Reading a minibinder's interface with a Streptomyces DUF6907 protein

The target is a DUF6907 domain-containing protein from Streptomyces, possibly just one domain of it: MSTDANLRPSGPIVPAYTEATLNLLPAQPTAKQHPEHVEPRTWSFVASPSGELITVTCMDGCNLSHDSDIETPSYPEDIWCQNVGDQVTLPVNDSGQPEEVAILRWTIGVRPWDGRLSNRVPTACVEVMEDAWIEDLDPDAFAQVIATLEERVRGMRAAHAELLRVRAEYIARCQA

The starting design is a helical minibinder of 72 residues: MREAVLELLDANLPGDRRQVYAALFRARDMVRGMDRAQRRYIYRYARRRIKELHRGEFASFELRNLLFRIRR

In silico complex, binder last:
């Protein structure tokens, strides 16, 4: 069984809706390089409301700057180290023009002072689409989300084959 | 109490990045005593307003994390 879930984003999907839609599509972005072998940062913040200076060592892989928490006193329970995954989008066009909407963006993060002990160890969150989240996934739960998505993608491949068949039948019938 | 947070947001969210961030930190403080439904209402209100007013900045995960604290 493979556990390799290398989900690097591909370039934008080019919808085949209209010529006007195609003419408005942006150039495909290049994949960003990920830092490797970065040691976790240590930083400090002033805790609200106590005023106490608290030192934090980031979760390994954290790619947030934490600048806001460094500059402005924060509640310890709000501190959230995250490795924020790369963004992939789909061109949602139901408003009349395609608009790139992020899908399936994941984060791995920890809230070291969260009120719930389960959140004080790393968990995953998945943004299914804008503002629709699956939160606080442990590894088994994250694996279940992935398995569900893999099965859905297999179903979509079958649907794509059916589209090709039906489209060919329909075009042939219209040309008869 | 909810009204006071919405007034704060209406006054400051059209501002620059510093005003937006300061407003979100203050809103987080103001919602601490509210129930979950009220915090989620304020969260969704702020999120919609920021998306309308600051479309280019909405992709920032730092800004989204500040919003997220409101609904916790």
């Amino acid at each position: 069984m493979s556990t390799d879930a290398n989900l690097r984003p591909s370039g934008p999907i080019v919808p085949a809706y209209t010529e006007a839609t195609l003419n408005l599509l942006p150039a495909q972005p290049t994949a960003k390089q990920h830092p490797e072998h970065v040691e976790p940062r240590t930083w400090s913040f002033v805790a609200s409301p106590s005023g106490e200076l608290i030192t934090v060592t980031c979760m390994d892989g954290c790619n947030l700057s934490h600048d806001s928490d460094i500059e402005t006193p924060s509640y310890p329970e709000d501190i959230w180290c995250q490795n924020v995954g790369d963004q992939v989008t789909l061109p949602v066009n139901d408003s009349g023009q395609p608009e790139e909407v992020a899908i399936l963006r994941w984060t791995i993060g920890v809230r070291p002072w969260d009120g719930r002990l389960s959140n004080r160890v790393p968990t995953a969150c998945v943004e299914v689409m804008e503002d629709a989240w699956i939160e606080d996934l442990d590894p088994d739960a994250f694996a279940q989300v992935i398995a569900t998505l893999e099965e859905r993608v297999r179903g979509m491949r079958a649907a794509h084959a059916e589209l090709l068949r039906v489209r060919a039948e329909y075009i042939a019938r219209c040309q008869a | 109490m909810r009204e006071a947070v919405l007034e704060l947001l209406d006054a400051n969210l059209p501002g620059d990045r510093r005003q937006v961030y300061a407003a979100l930190f203050r809103a987080r403080d103001m919602v601490r005593g509210m129930d979950r439904a009220q915090r989620r209402y304020i969260y969704r209100y702020a999120r919609r307003r920021i998306k309308e007013l600051h479309r280019g900045e909405f992709a920032s995960f730092e800004l989204r994390n500040l919003l997220f604290r409101i609904r916790r």

The target's site includes a stretch from S68 to D78 rich in polar and acidic residues, a strand surface around V84 and W133 with W80 nearby, and an acidic loop carrying E130 and D131. All structures and binding changes here come from computation, and none was observed in the laboratory. Each step alters the working design, the best so far, and is compared with it.

Q: On the binder's second helix, F25 lies against target S68 and T72, and R28 forms a salt bridge with target D78. Would you class F25Y with R28N as affinity-enhancing, affinity-reducing or neutral?

A: Affinity-enhancing, by prediction, and both changes enter the working design. Y25 keeps the ring contacts and adds hydrogen bonds to the side chains and backbone of target S68 and D69, while N28 hydrogen-bonds to D78. A hydroxyl plausibly suits this polar patch, though neither change is tested alone.

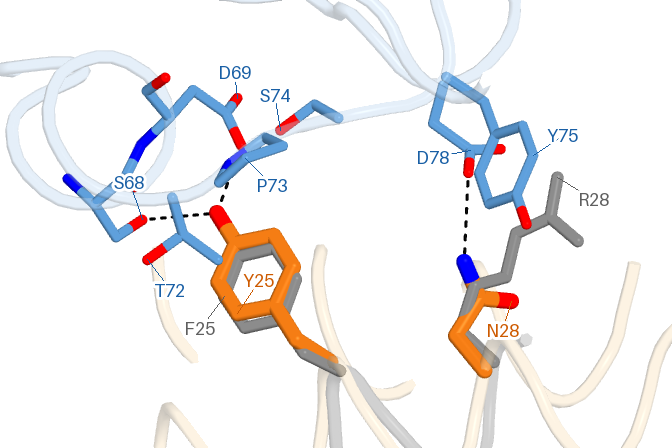
F25Y and R28N near target S68, D69, T72 and D78, with old side chains gray, new ones orange and target residues blue. Dashes in these pictures mark polar contacts in a single prediction; the text goes by what most predictions agree on, which may be fewer bonds.

Q: Binder N28 hydrogen-bonds to target D78, binder R32 rests on target Y75 and pairs with E77, and binder A59 has no steady partner. Do N28R, R32Y and A59Q together improve, impair or maintain binding?

A: They likely impair it greatly and are dropped. R28 regains its salt bridge and Q59 grazes the target, but Y32 keeps only the Y75 contact. Losing the pairing with E77 is one possible cause.

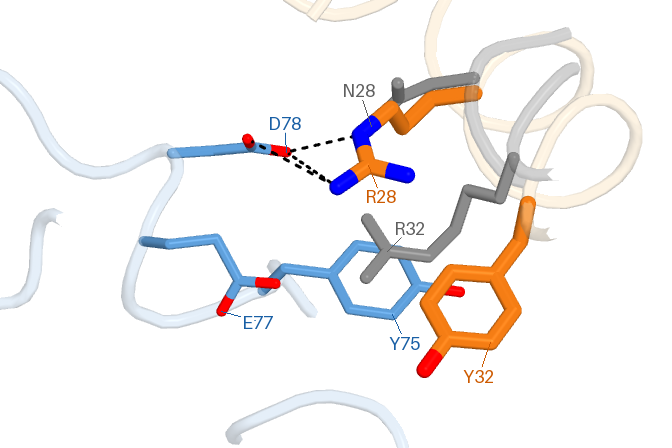
N28R and R32Y beside target Y75, E77 and D78.

Q: Binder Y43 hydrogen-bonds to target D131, binder K51 pairs with target E130, and binder R69 engages target D69 and D78. Do Y43H, K51R and R69K make it bind better?

A: No, predicted binding is far worse, and the complex cannot be modelled reliably. Both lysine and arginine are positive, but they differ in reach and hydrogen bonding. Which change does the damage is unknown.

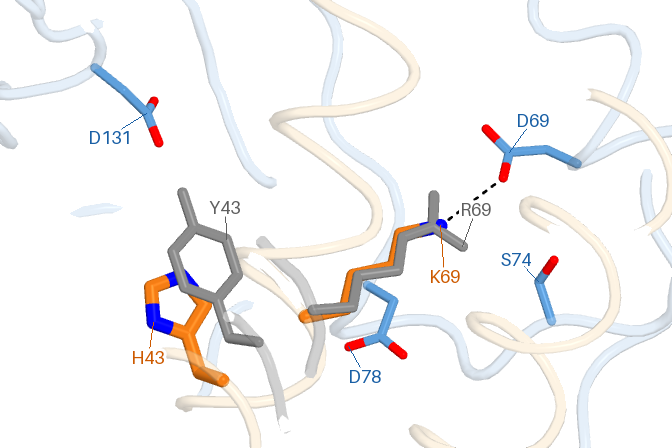
R69K and Y43H, shown with target D69, D78 and D131.

Q: Binder V20 makes no lasting target contact, while R32 meets target Y75 and E77. Is the variant with V20M and R32Y a weaker or stronger partner?

A: Much weaker, the model suggests. M20 finds no partner, and Y32 touches Y75 and hydrogen-bonds to E77. A neutral hydrogen bond may be a poor substitute for a salt bridge.

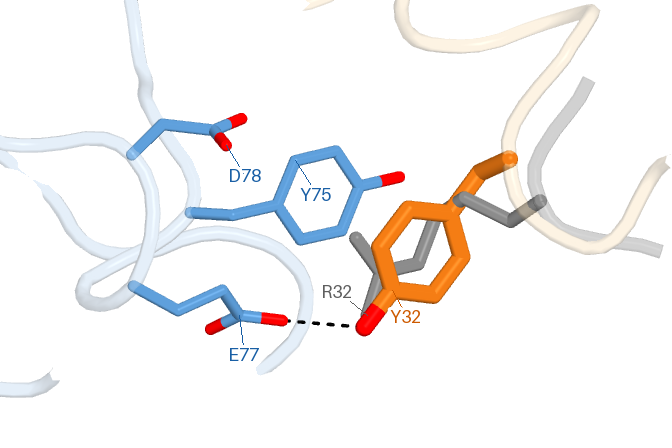
R32Y next to target Y75, E77 and D78.

Q: Does R32Y alone, replacing the binder's loop arginine at target Y75 and E77, weaken or strengthen binding?

A: It weakens predicted binding sharply, leaving no dependable picture of the complex. This change is therefore enough to account for the earlier losses that included it. The acidic neighborhood probably needs the positive charge.

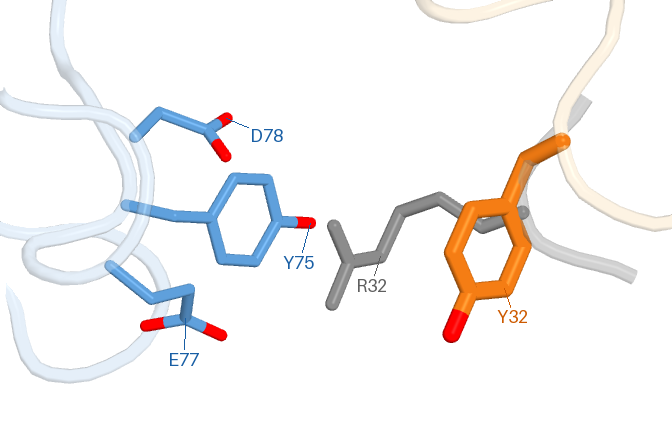
Binder position 32, changed by R32Y, with target Y75, E77 and D78.

Q: R36, on the binder's third helix, has no regular contact with the target. Gain, loss or no change from R36A?

A: Essentially no predicted change, and the working design keeps R36. Alanine makes no contact either, so this arginine seems to contribute little.

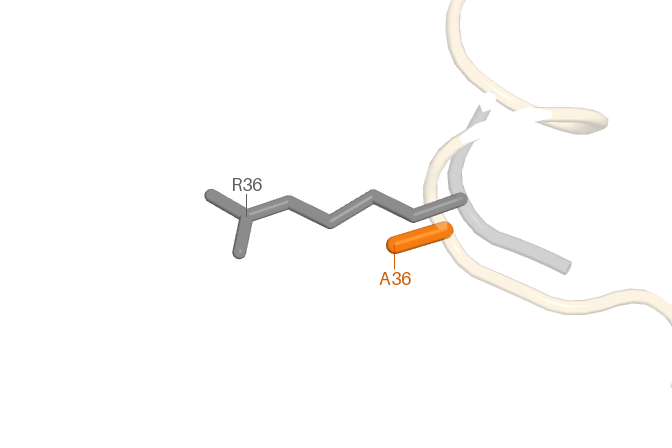
R36A, with no target residue near enough to draw.

Q: Binder D29 hydrogen-bonds to target Y75. Is D29A affinity-enhancing, affinity-reducing or neutral?

A: Neutral in the prediction, so D29 stays. A29 only brushes Y75. The hydrogen bond may be worth little because water can satisfy the same groups.

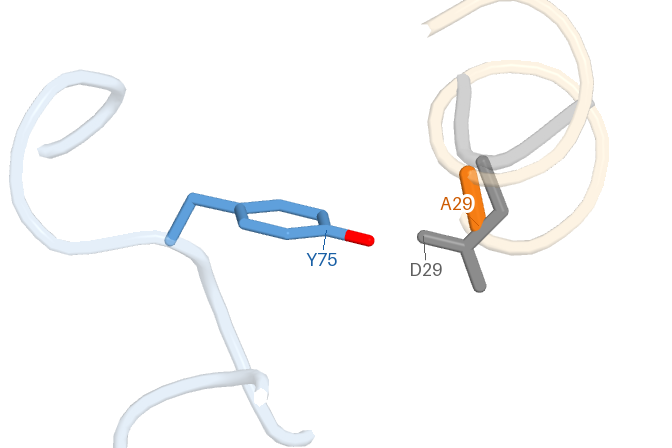
D29A beside target Y75.

Q: R69, on the binder's last helix, forms a salt bridge with target D69 and hydrogen-bonds to the backbone of D78. Does R69Y improve, impair or maintain binding?

A: It likely impairs it severely, and no trustworthy binding arrangement emerges. Tyrosine has neither arginine's charge nor its flexible reach. The earlier loss involving R69K hints that charge alone may not suffice, though other changes accompanied that one.

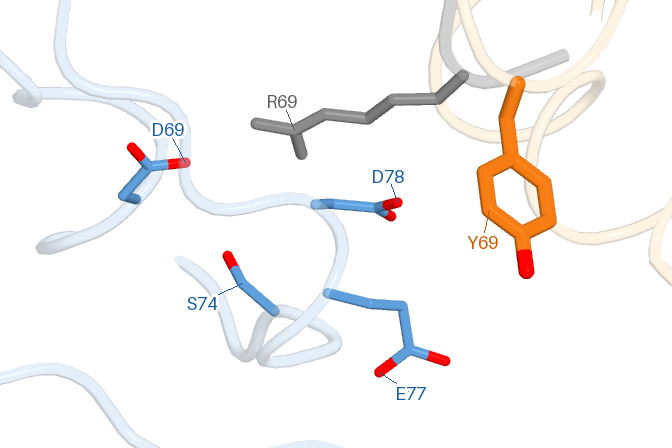
R69Y among target D69, S74, E77 and D78.

Q: R47, on the binder's third helix, forms salt bridges with target E130 and D131. Does R47A make the binder bind better?

A: Yes, predicted binding goes up, and A47 joins the working design. Alanine has no steady contact, but the binder's fourth helix now engages: R55 pairs with target E130, F58 rests against it, and the backbone of A59 hydrogen-bonds to target R105. Removing the long arginine may let that helix settle closer.

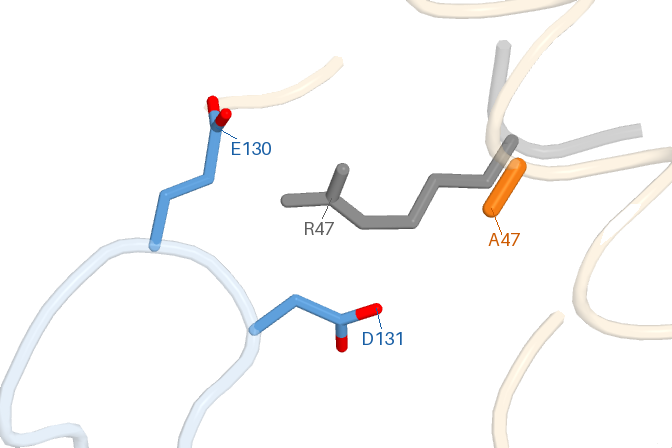
R47A near target E130 and D131.

Q: Binder D29 hydrogen-bonds to target Y75, and the backbone of binder A59 to target R105. Do D29A and A59Q make a weaker or stronger partner?

A: Apparently neither, by computation, and the pair is set aside. A29 again skims Y75, and Q59 keeps the backbone bond, which needs no particular side chain.

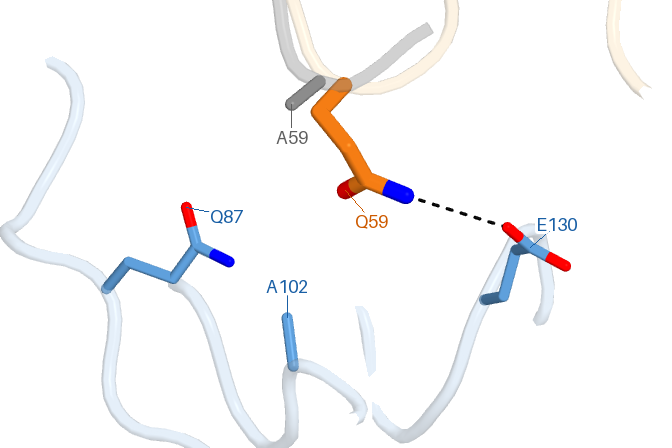
A59Q with target Q87, A102 and E130.

Q: Binder R32 now pairs with target D78 as well as E77, and binder R55 pairs with target E130. Do R32Y and R55P weaken or strengthen binding?

A: They weaken it greatly in the model. Y32 retains only the Y75 contact, and P55 loses hold of the target. Proline may also disturb the helix, but its share cannot be separated from that of R32Y.

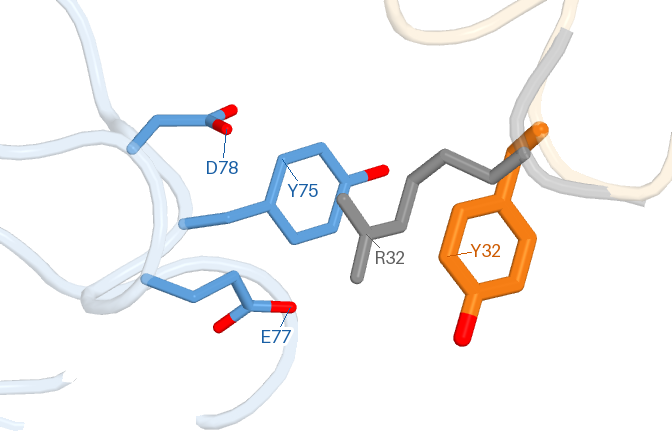
R32Y facing target Y75, E77 and D78.

Q: Along the binder's second helix, Y21 touches target S68, N28 bonds to target D78, and D29 to target Y75. Gain, loss or no change from Y21S, N28Y and D29W?

A: A large predicted loss. S21 scarcely reaches S68, while Y28 bonds to D78 and the Y75 backbone, and W29 lies against target S48, P73 and Y75. Meanwhile binder Y25 trades its bonds to S68 and the D69 backbone for one to target S74. The bulky rings may displace the helix, or the smaller serine may leave it unsupported.

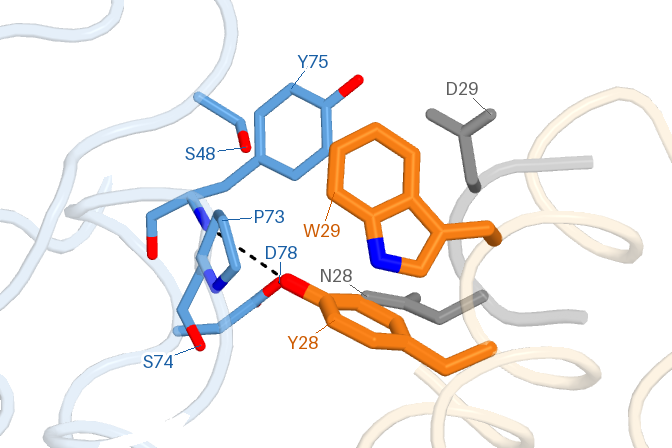
N28Y and D29W with target S48, P73, Y75 and D78.

Q: With A47 in the working design, binder R32 touches target Y75 and pairs with E77 and D78. Is R32Y alone now affinity-enhancing, affinity-reducing or neutral?

A: Strongly affinity-reducing, by prediction, with the binder's placement again uncertain. The contacts gained on the fourth helix apparently cannot make up for this arginine.

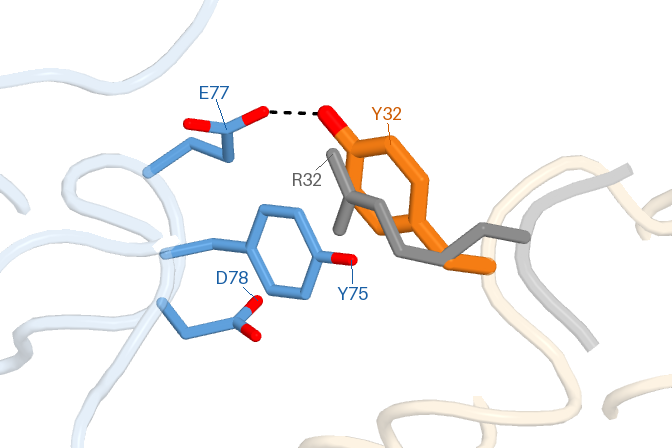
R32Y shown against target Y75, E77 and D78.

Q: Binder R32 holds target Y75, E77 and D78, while A59 meets target R105 through its backbone. Do R32N and A59G improve, impair or maintain binding?

A: They likely impair it badly, and no reliable complex results. Asparagine, like tyrosine, removes the charge at position 32, which fits the same explanation. Glycine could also loosen the fourth helix.

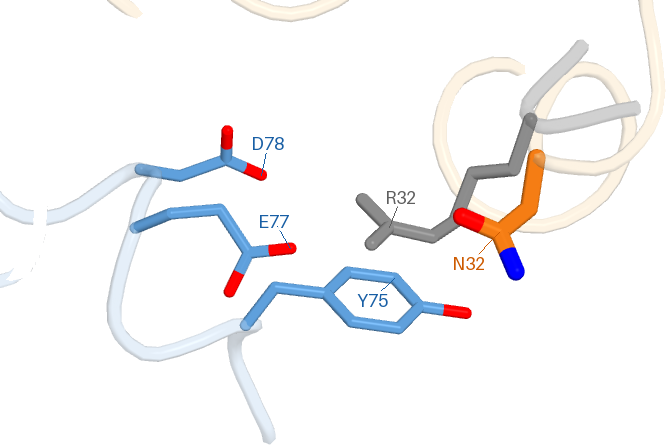
R32N beside target Y75, E77 and D78.

Q: F68, on the binder's last helix, nestles against target W80 and W133. Does F68E make it bind better?

A: No, it is predicted to bind worse. E68 still touches W80 and gains a salt bridge with target R111, but loses W133 and sits near the like-charged target E135. The tryptophans probably favor a nonpolar ring.

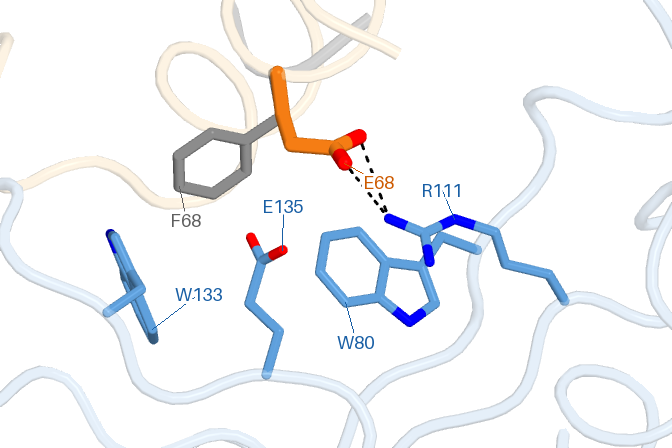
F68E among target W80, R111, W133 and E135.

Q: Binder R18 has no steady partner, F58 leans on target E130, and A59 bonds to target R105 through its backbone. Do R18K, F58Y and A59Q make a weaker or stronger partner?

A: Stronger, the model suggests, and all are carried forward. K18 remains unengaged, Q59 keeps the backbone bond, and Y58 adds contact and a hydrogen bond with target D131. Binder K51 also pairs with D131, while Y43 lets go of it. The new hydroxyl is a plausible contributor, though it is not tested alone.

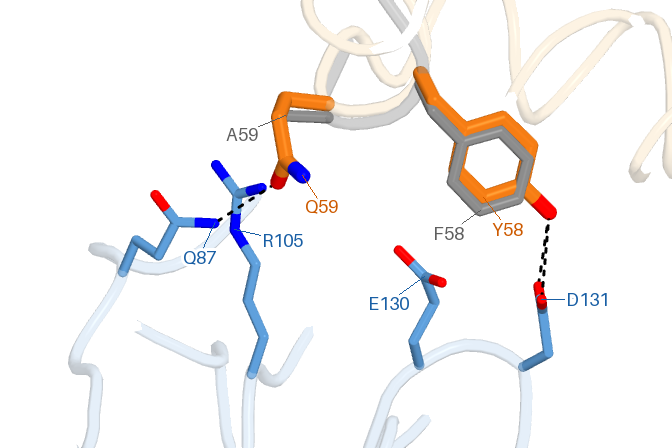
A59Q and F58Y with target Q87, R105, E130 and D131.

Q: Binder F61 covers target V84, R105, T107 and W133, binder R64 pairs with target E127 and D131, and binder F68 meets target W80 and W133. Do F61L, R64H and F68Q weaken or strengthen binding?

A: They weaken predicted binding substantially and are discarded. L61 shifts to target L64, Q82 and V84, H64 touches W133 without the salt bridges, and Q68 stays against both tryptophans. Binder Y58 also loses D131. Giving up aromatic surface and charge together probably explains the drop.

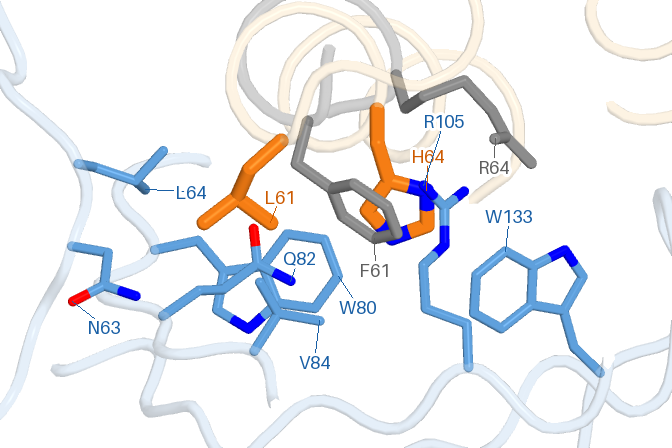
F61L and R64H near target L64, Q82, V84, R105 and W133.

The best design carries R18K, F25Y, R28N, R47A, F58Y and A59Q, and is predicted, with a confidently modelled interface, to bind far better than the start: MREAVLELLDANLPGDRKQVYAALYRANDMVRGMDRAQRRYIYRYAARRIKELHRGEYQSFELRNLLFRIRR

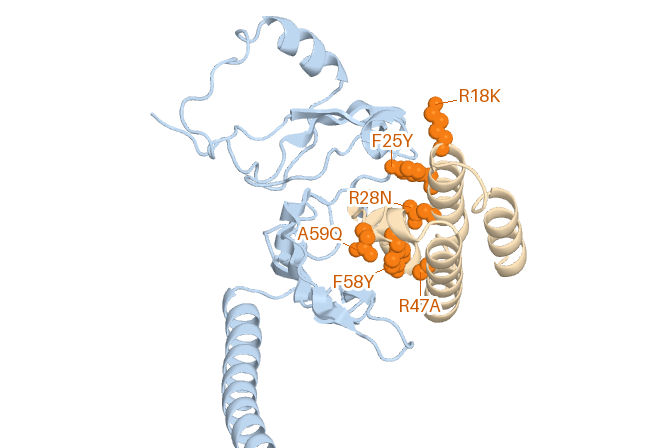
The final complex, with the target pale blue, the binder pale orange and the side chains that differ from the start as orange spheres.

The predictions favor arginine at binder positions 32 and 69, facing the target's acidic D69, E77 and D78. They favor phenylalanine at binder 68 against target W80 and W133 and, on less direct evidence, keeping binder F61 on the strand surface and R64 beside target E127 and D131. Tyrosines at binder 25 and 58 combine ring contact with hydrogen bonds to target S68 and D69 and to D131, respectively, though each arrives with other changes, as does N28.

Near target E130 and D131, the predictions prefer a small residue at binder 47, leaving the charge pairing to K51 and R55. Binder 29 and 36 tolerate alanine, and 59 accepts alanine or glutamine. They argue against removing the charge at binder 32 or 69 or placing an acid at 68, and more tentatively against bulky rings at 28 and 29 together or proline at 55.